The starting design was a nanobody whose CDR3 loop ran alongside a strand of its target, a DUF4397 domain-containing protein from Mucilaginibacter. Every structure described here was predicted, and every effect on binding was computed from those models rather than measured.

Target sequence: MARLFSIGVNYYNATSYTCTIQLSGPTSHTITVAPGTTGSFGPITPGQYTVGIYTTGPGTYNYHLDGGGNSPTFINNDNGHGALYSINAQDNLTVGITN

Starting nanobody: QVQLQESGGGLVMTGGSLRLSCAVSGRTSSIYVAAWFRQAPGKEREFVSGMLWNYAITYSADSVKDRFTISRDKTKNTVYLQMNSLKPEDTAVYYCAAAVTTININMRDPENYDYWGQGTQVTVSS

Computed backbone of the complex, before any changes:
């Protein structure tokens, strides 16, 4: 029988634009992250999440998602759609964006 | 506790370069963010450049981002600021700062930093 554990989410926004981080899964979370801001939030329940990272800024960005294992490769966001990934989160996540 | 000590300041001509160092001692494993701030006479302390300690992800003020580079050497517990193409308006006391708090740190905000050095003077002459 699976046990419930608490894990956290570390985040950073090293861009000049505000970004939004969204997690949808066993628990749901949305945060808005100002330029130059880093921190953590939680707890989140381990399990399958869809993670969204969105910005209103123009151009392309490098997205960071690390969840204790293989991290997905990132895509650029030209139109405010951001990056959307599925991950089975069993350890602390790192979610970040850089220029 | 964390202690910070800056060095490397001095007098330099416009267009010149300086490298500032910040020696970090004490509980250095707890550092989450390191940053440089500066304060010119009669002005508020302002953010220059900062970094996430473990990822070496950097963020710099727009006025310096093409000229200044923050870096660190974890084995020497030292933070650096490489300052190129210096201008008279860069004249200030430069401070090293560190945050050990991991919740909602805005790197630009001096109130988010737990430890500060004493400062080193940088003077850029015409």
């Amino acid at each position: 029988m699976a046990r419930l554990f608490s894990i956290g989410v570390n985040y950073y926004n090293a861009t000049s634009y505000t970004c939004t981080i969204q997690l949808s899964g066993p628990t749901s979370h949305t945060i808005t992250v100002a330029p130059g801001t880093t921190g953590s939030f939680g707890p989140i329940t381990p399990g399958q999440y869809t993670v969204g990272i969105y910005t209103t800024g123009p151009g392309t960005y490098n997205y960071h998602l690390d969840g204790g294992g293989n991290s997905p490769t990132f895509i650029n966001n030209d139109n405010g759609h951001g990056a959307l990934y599925s991950i089975n989160a069993q350890d602390n996540l790192t979610v970040g964006i850089t220029n | 506790q964390v202690q910070l000590q800056e060095s490397g300041g001095g007098l330099v001509m416009t267009g010149g370069s300086l490298r500032l160092s910040c020696a970090v001692s004490g509980r250095t494993s707890s550092i989450y963010v390191a940053a440089w701030f500066r304060q010119a006479p009669g002005k508020e302390r302002e953010f220059v450049s900062g970094m996430l300690w473990n990822y070496a992800i950097t963020y710099s003020a727009d006025s310096v981002k093409d000229r200044f580079t923050i870096s660190r050497d974890k084995t020497k517990n030292t933070v650096y600021l490489q300052m190129n193409s210096l201008k008279p308006e860069d004249t200030a006391v430069y401070y090293c700062a560190a945050a050990v708090t991991t919740i909602n740190i805005n790197m630009r905000d001096p109130e988010n930093y737990d430890y500060w050095g004493q400062g080193t003077q940088v003077t850029v002459s015409s």

Numbering is sequential along each chain and follows no antibody scheme. The binder's Thr102, Ile105 and Met107 formed backbone-to-backbone hydrogen bonds with target Ser40, Thr38 and Gly36, respectively. Tyr32 of CDR1 met the same strand, while CDR2 covered the neighboring surface around target Tyr12.

## Design 1

The binder edits p.Leu52His and p.Tyr59Ser both lay in CDR2. Leu52 had packed against target Tyr12 and Thr38, and Tyr59 against target Ala14 and Gly36. The pair was computed to be highly unfavorable relative to the reference, meaning the best design so far, here the starting one. No reliable pose emerged, perhaps because polar side chains replaced two packing surfaces.

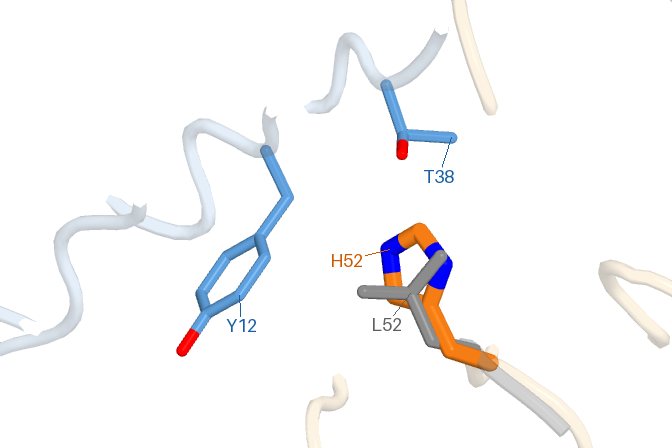
Binder edit p.Leu52His is laid onto the reference pose, with the old side chain gray, the new one orange, and target Tyr12 and Thr38 blue. Throughout, dashed lines are the polar contacts of just the one model drawn; the discussion ignores those that don't recur across predictions.

## Design 2

Here p.Tyr59His changed the ring beside target Ala14 and Gly36, and p.Thr102Tyr enlarged a CDR3 residue whose backbone bonded to target Ser40. A much weaker binder was expected. It could not be placed confidently; a more polar ring at 59 or added bulk at 102 may have disturbed the fit.

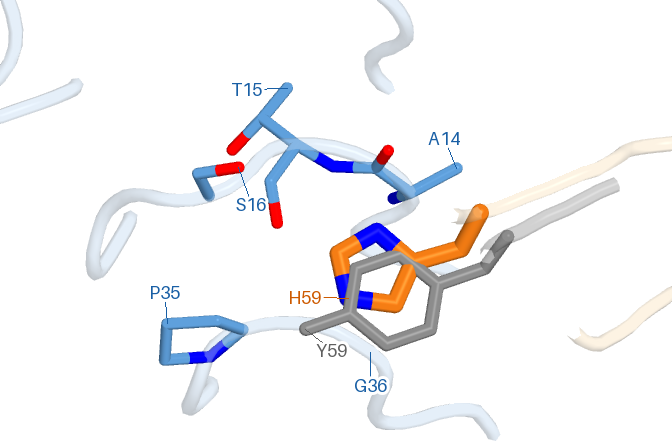
Binder edit p.Tyr59His is shown with target Ala14, Thr15, Ser16, Pro35 and Gly36.

## Design 3

This design combined p.Tyr32Thr with p.Ile103Leu. Tyr32 had rested on target Thr38 and hydrogen-bonded to it and to the Gly39 backbone, whereas Ile103 in CDR3 only grazed that strand. The computed effect was about neutral, and the reference stayed. Thr32 held no steady contact, Leu103 remained peripheral, and binder Thr102 lost its backbone pairing with target Ser40. The contacts did not explain why these losses cost so little.

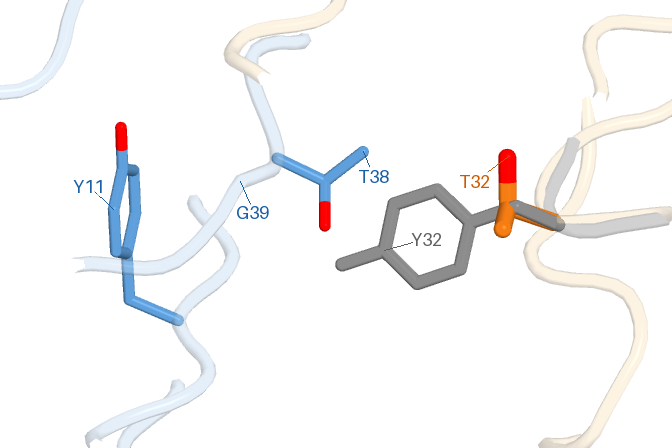
Binder edit p.Tyr32Thr appears beside target Tyr11, Thr38 and Gly39.

## Design 4

The edits p.Tyr59Met and p.Met107Thr replaced two side chains that lay against target Gly36. Together they were computed to be strongly unfavorable, leaving no dependable pose. Glycine exposes its backbone to packing, and a flexible methionine and a short threonine may have covered it poorly.

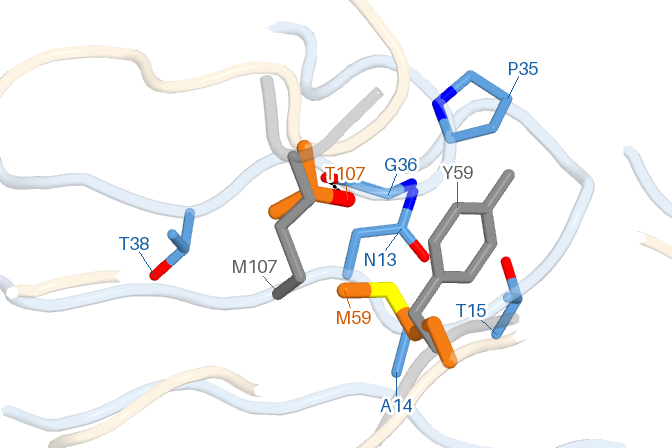
Binder edits p.Tyr59Met and p.Met107Thr are shown with target Asn13, Ala14, Thr15, Pro35, Gly36 and Thr38.

## Design 5

With p.Tyr59Phe, the ring against target Ala14 and Gly36 lost its hydroxyl, while p.Asn104Gln lengthened a CDR3 residue that skimmed target Tyr11 and Thr38 through Ser40. Predicted binding was essentially unchanged, so neither edit was kept. Phe59 retained its packing and added target Pro35, suggesting that the hydroxyl was dispensable. Gln104 hydrogen-bonded to target Tyr11 and met Thr37. Binder Ile103 gained a backbone bond to target Ser40, but binder Tyr32 lost its bond to target Thr38, possibly offsetting the gains.

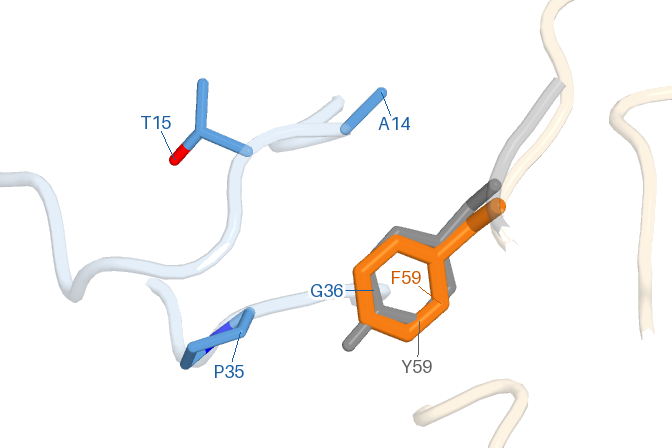
Binder edit p.Tyr59Phe appears with target Ala14, Thr15, Pro35 and Gly36.

## Design 6

The same p.Tyr59Phe edit came with p.Thr102Gln, at the residue bonded to target Ser40. This pair was also computed to be roughly neutral and was set aside. Phe59 covered target Ala14, Thr15, Pro35 and Gly36, while Gln102 found no lasting partner. Broader packing may have balanced the lost bonds.

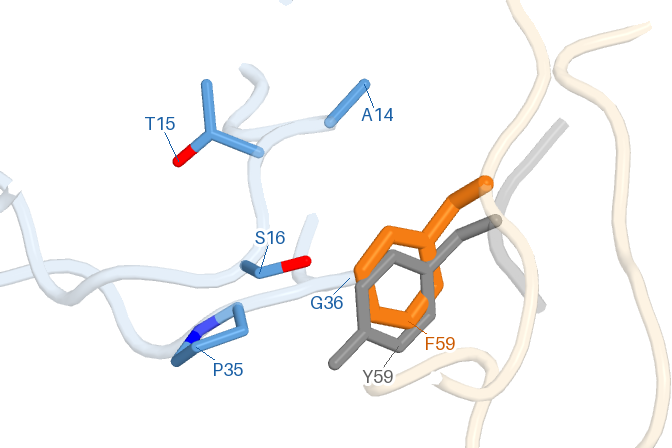
Target Ala14, Thr15, Ser16, Pro35 and Gly36 accompany binder edit p.Tyr59Phe.

## Design 7

Both p.Leu52Phe and p.Ile105Thr altered side chains resting on target Thr38, with Leu52 also meeting target Tyr12. The result was expected to be a far weaker binder. Its placement was uncertain, but crowding by the ring or loss of nonpolar surface at 105 could have contributed.

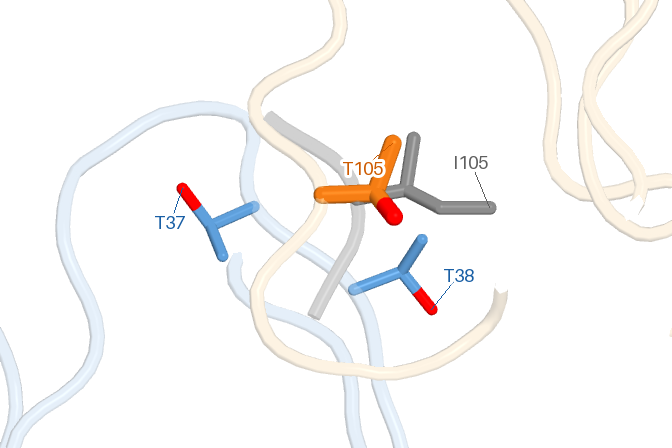
Binder edit p.Ile105Thr is shown beside target Thr37 and Thr38.

## Design 8

Two acids entered through p.Leu52Glu and p.Asn106Asp. Leu52 had lain against target Tyr12 and Thr38, and Asn106 in CDR3 had brushed target Pro35 through Thr37. The change was computed to be very unfavorable, and no credible complex formed in the prediction. Stripping water from a carboxylate is costly, which plausibly counted against glutamate at a packing site.

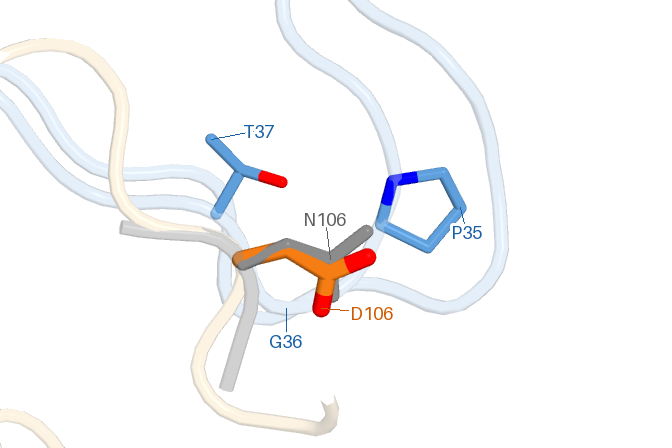
Binder edit p.Asn106Asp appears with target Pro35, Gly36 and Thr37.

## Design 9

In CDR1, p.Val33Thr changed a residue that scarcely reached target Thr38, while p.Tyr59Gln removed the ring over target Ala14 and Gly36. Binding was expected to be much weaker. There was no trustworthy pose, although the result fitted a preference for nonpolar surface at 59.

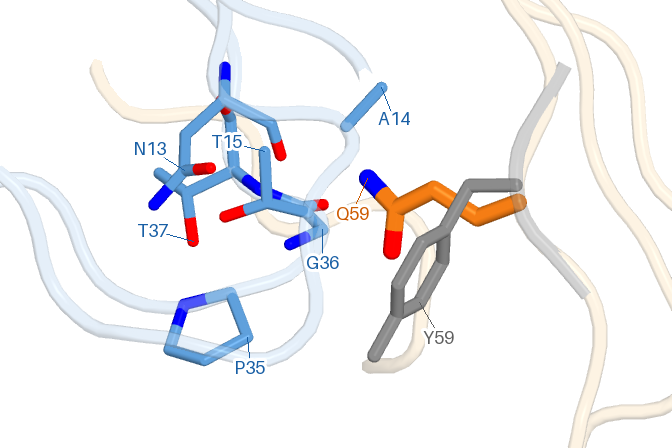
Binder edit p.Tyr59Gln is laid onto the reference pose near target Asn13 through Thr15 and Pro35 through Thr37.

## Design 10

The edits p.Tyr32Leu and p.Arg108Trp replaced side chains that hydrogen-bonded to the target backbone, at Gly39 and Pro35 respectively. They were computed to be highly unfavorable, with the binding geometry unresolved. Leucine has no hydroxyl and tryptophan lacks arginine's flexible reach, so both anchors may have been lost.

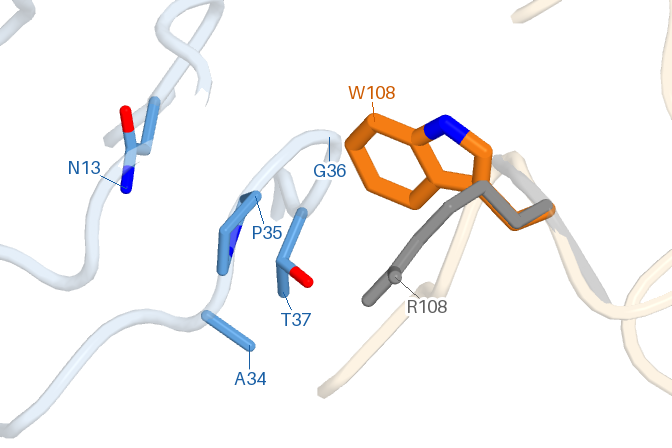
Binder edit p.Arg108Trp is laid onto the reference pose beside target Asn13 and Ala34 through Thr37.

## Design 11

Here p.Tyr59Phe, over target Ala14 and Gly36, joined p.Asn104Leu, at a residue in faint contact with target Tyr11. A weaker binder was expected, and no firm pose was found. Design 5 differed only in having glutamine at 104, which suggested that this position preferred a side chain capable of hydrogen bonding.

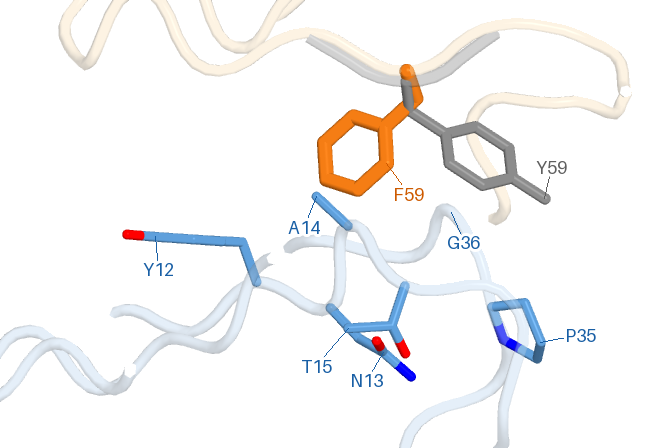
Binder edit p.Tyr59Phe is laid onto the reference pose with target Tyr12 through Thr15, Pro35 and Gly36.

## Design 12

This design carried p.Ile57Leu and p.Ile103Pro. Ile57 in CDR2 had packed against target Tyr12 and Thr98, and Ile103 had lightly touched target Thr38 through Ser40. The computed effect was strongly unfavorable, without a reliable pose. Proline restricts the backbone and lacks an amide hydrogen, so it may have disrupted strand pairing, though the leucine could also have mattered.

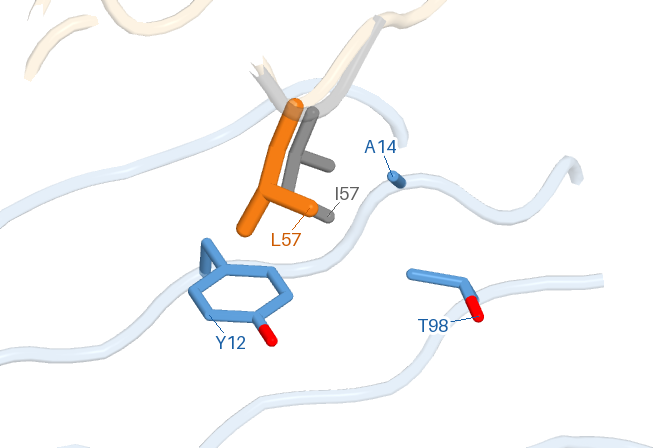
Binder edit p.Ile57Leu is shown with target Tyr12, Ala14 and Thr98.

## Design 13

Through p.Ile103Tyr and p.Arg108Tyr, tyrosines replaced a loose neighbor of target Gly39 and the hydrogen-bond donor to target Pro35. This design was expected to bind far more weakly and could not be positioned with confidence. As in design 10, a ring may have substituted poorly for arginine.

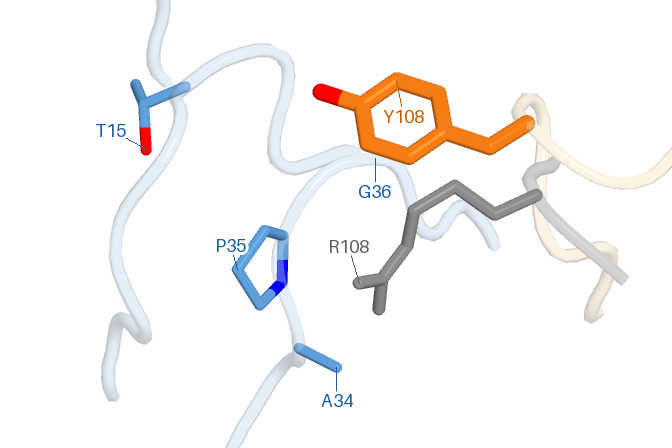
Binder edit p.Arg108Tyr appears beside target Thr15, Ala34, Pro35 and Gly36.

## Design 14

The adjacent edits p.Thr102Gln and p.Ile103Glu changed the residue bonded to target Ser40 and the one grazing target Thr38 through Ser40. They were computed to be favorable, and this design became the reference. Both new residues made only marginal contact, while binder Ile57 gained packing against target Phe74. Polar side chains may have suited these apparently exposed positions, but the contacts offered no clear explanation.

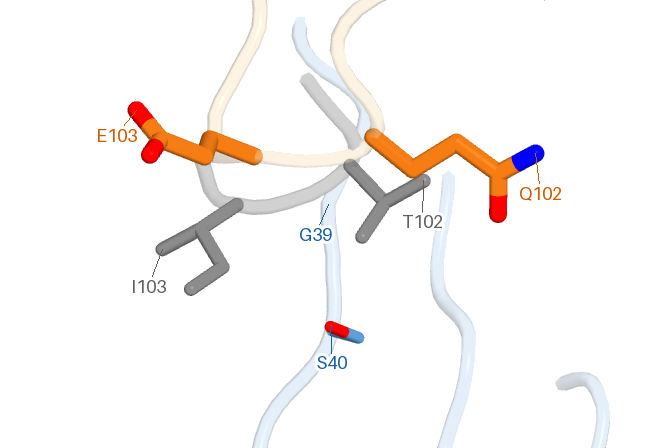
Binder edits p.Ile103Glu and p.Thr102Gln are shown with target Gly39 and Ser40.

## Design 15

On the new reference, CDR2 received p.Tyr55Arg and p.Ile57Val. Tyr55 had lain against target His64 and Thr94, hydrogen-bonding to the latter, and Ile57 against target Tyr12, Phe74 and Thr98. A stronger binder was expected, so both edits were carried forward. Arg55 formed a salt bridge with target Asp66, hydrogen-bonded to His64 and Thr94, and packed against Tyr12 and Thr94. Val57 kept only target Tyr12. The charge pairing was a plausible source of the gain, although neither edit was tested alone.

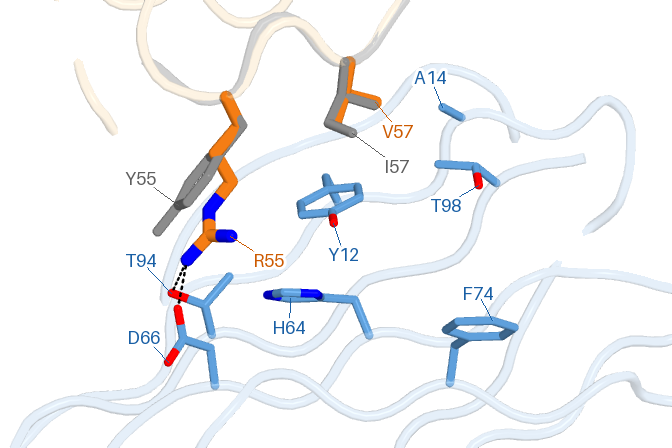
Binder edits p.Tyr55Arg and p.Ile57Val appear with target residues including Tyr12, His64, Asp66 and Thr94.

## Design 16

Next came p.Asn104His and p.Ile105Val. In this reference, Asn104 hydrogen-bonded to target Tyr11, and Ile105 both packed and backbone-paired with target Thr38. The combination was computed to be favorable and became the reference. His104 kept its bond and added packing against target Thr37, while Val105 retained only the backbone bond. Binder Glu103 paired with target Ser40, binder Tyr32 bonded to the target Gly39 backbone, and binder Tyr59 reached target Pro35. Together the edits may have seated CDR3 better along the strand.

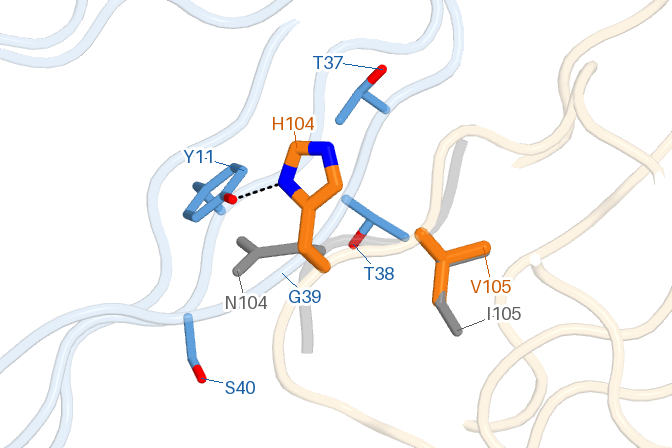
Binder edits p.Asn104His and p.Ile105Val are shown with target Tyr11 and Thr37 through Ser40.

## Design 17

The edits were p.Tyr59Phe and p.Arg108His. Tyr59 had covered target Ala14, Thr15, Pro35 and Gly36, and Arg108 had both bonded to and rested on target Pro35. The computed outcome was very unfavorable. Phe59 met target Asn13, Ala14 and Gly36, but His108 made no persistent contact, and binder Met107 lost its packing against target Gly36. Since Phe59 had been tolerated in two earlier designs, losing arginine was the likelier, though unproven, cause.

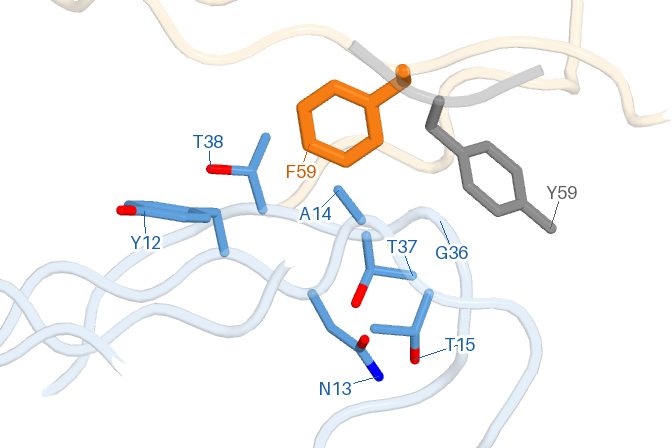
Binder edit p.Tyr59Phe appears with target Tyr12 through Thr15 and Gly36 through Thr38.

## Design 18

Here p.Tyr59Val shrank the side chain spanning target Ala14, Thr15, Pro35 and Gly36, and p.Gln102Tyr changed a residue whose backbone bonded to target Ser40. The design was expected to be a weaker binder. Tyr102 kept that bond, but Val59 reached only target Ala14 and Gly36, and binder His104 lost its bond to target Tyr11. Reduced coverage may have loosened the fit.

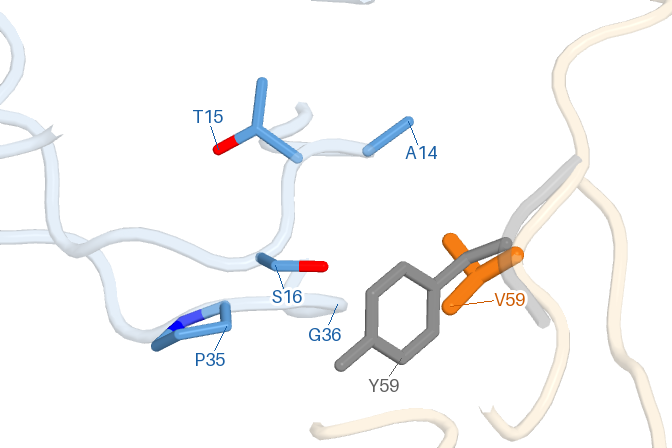
Binder edit p.Tyr59Val is shown with target Ala14, Thr15, Ser16, Pro35 and Gly36.

## Design 19

With p.Tyr32Met and p.Asn106Gly, the binder exchanged the ring bonded to target Thr38 and Gly39 and a side chain skimming target Pro35 through Thr37. This was computed to be strongly unfavorable, and the pose was uncertain. Design 3 had tolerated losing Tyr32, so glycine's flexibility may have contributed by unsettling CDR3.

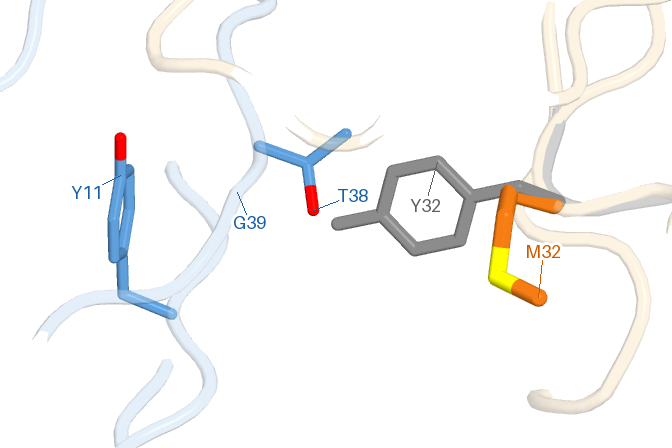
Binder edit p.Tyr32Met is laid onto the reference pose beside target Tyr11, Thr38 and Gly39.

## What the predictions favored

Design 16 was the best overall, carrying p.Tyr55Arg, p.Ile57Val, p.Thr102Gln, p.Ile103Glu, p.Asn104His and p.Ile105Val. It was expected to be a much stronger binder than the start, although its modelled interface was only moderately confident. That interface also included a hydrogen bond from framework Asp62 to target Ser16.

Final nanobody: QVQLQESGGGLVMTGGSLRLSCAVSGRTSSIYVAAWFRQAPGKEREFVSGMLWNRAVTYSADSVKDRFTISRDKTKNTVYLQMNSLKPEDTAVYYCAAAVTQEHVNMRDPENYDYWGQGTQVTVSS

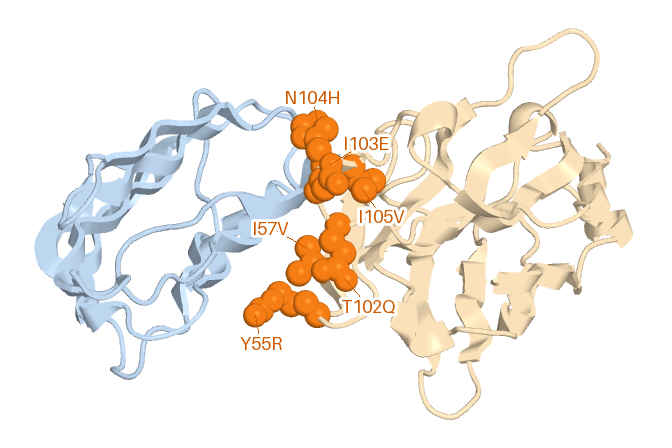
The final complex shows the target in pale blue, the binder in pale orange, and side chains that differ from the start as orange spheres.

The predictions favored a CDR3 whose backbone, at positions 103, 105 and 107, paired with target Ser40, Thr38 and Gly36. Around it, they favored polar residues at binder positions 102 and 103, a hydrogen-bonding partner for target Tyr11 at 104, nonpolar residues at 105 and 107, and arginine at 108 reaching target Pro35. Binder Tyr32 supported this strand but was not always essential. In CDR2, the preferred arrangement was leucine at 52 and a compact aliphatic residue at 57 against target Tyr12, arginine at 55 facing target Asp66, and tyrosine, or sometimes phenylalanine, at 59.

Because edits always came in pairs, these single-position preferences remained inferences. With that caution, the predictions argued against polar or bulkier replacements at binder position 52, small or polar ones at 59, loss of Arg108, and proline or glycine within the pairing stretch of CDR3.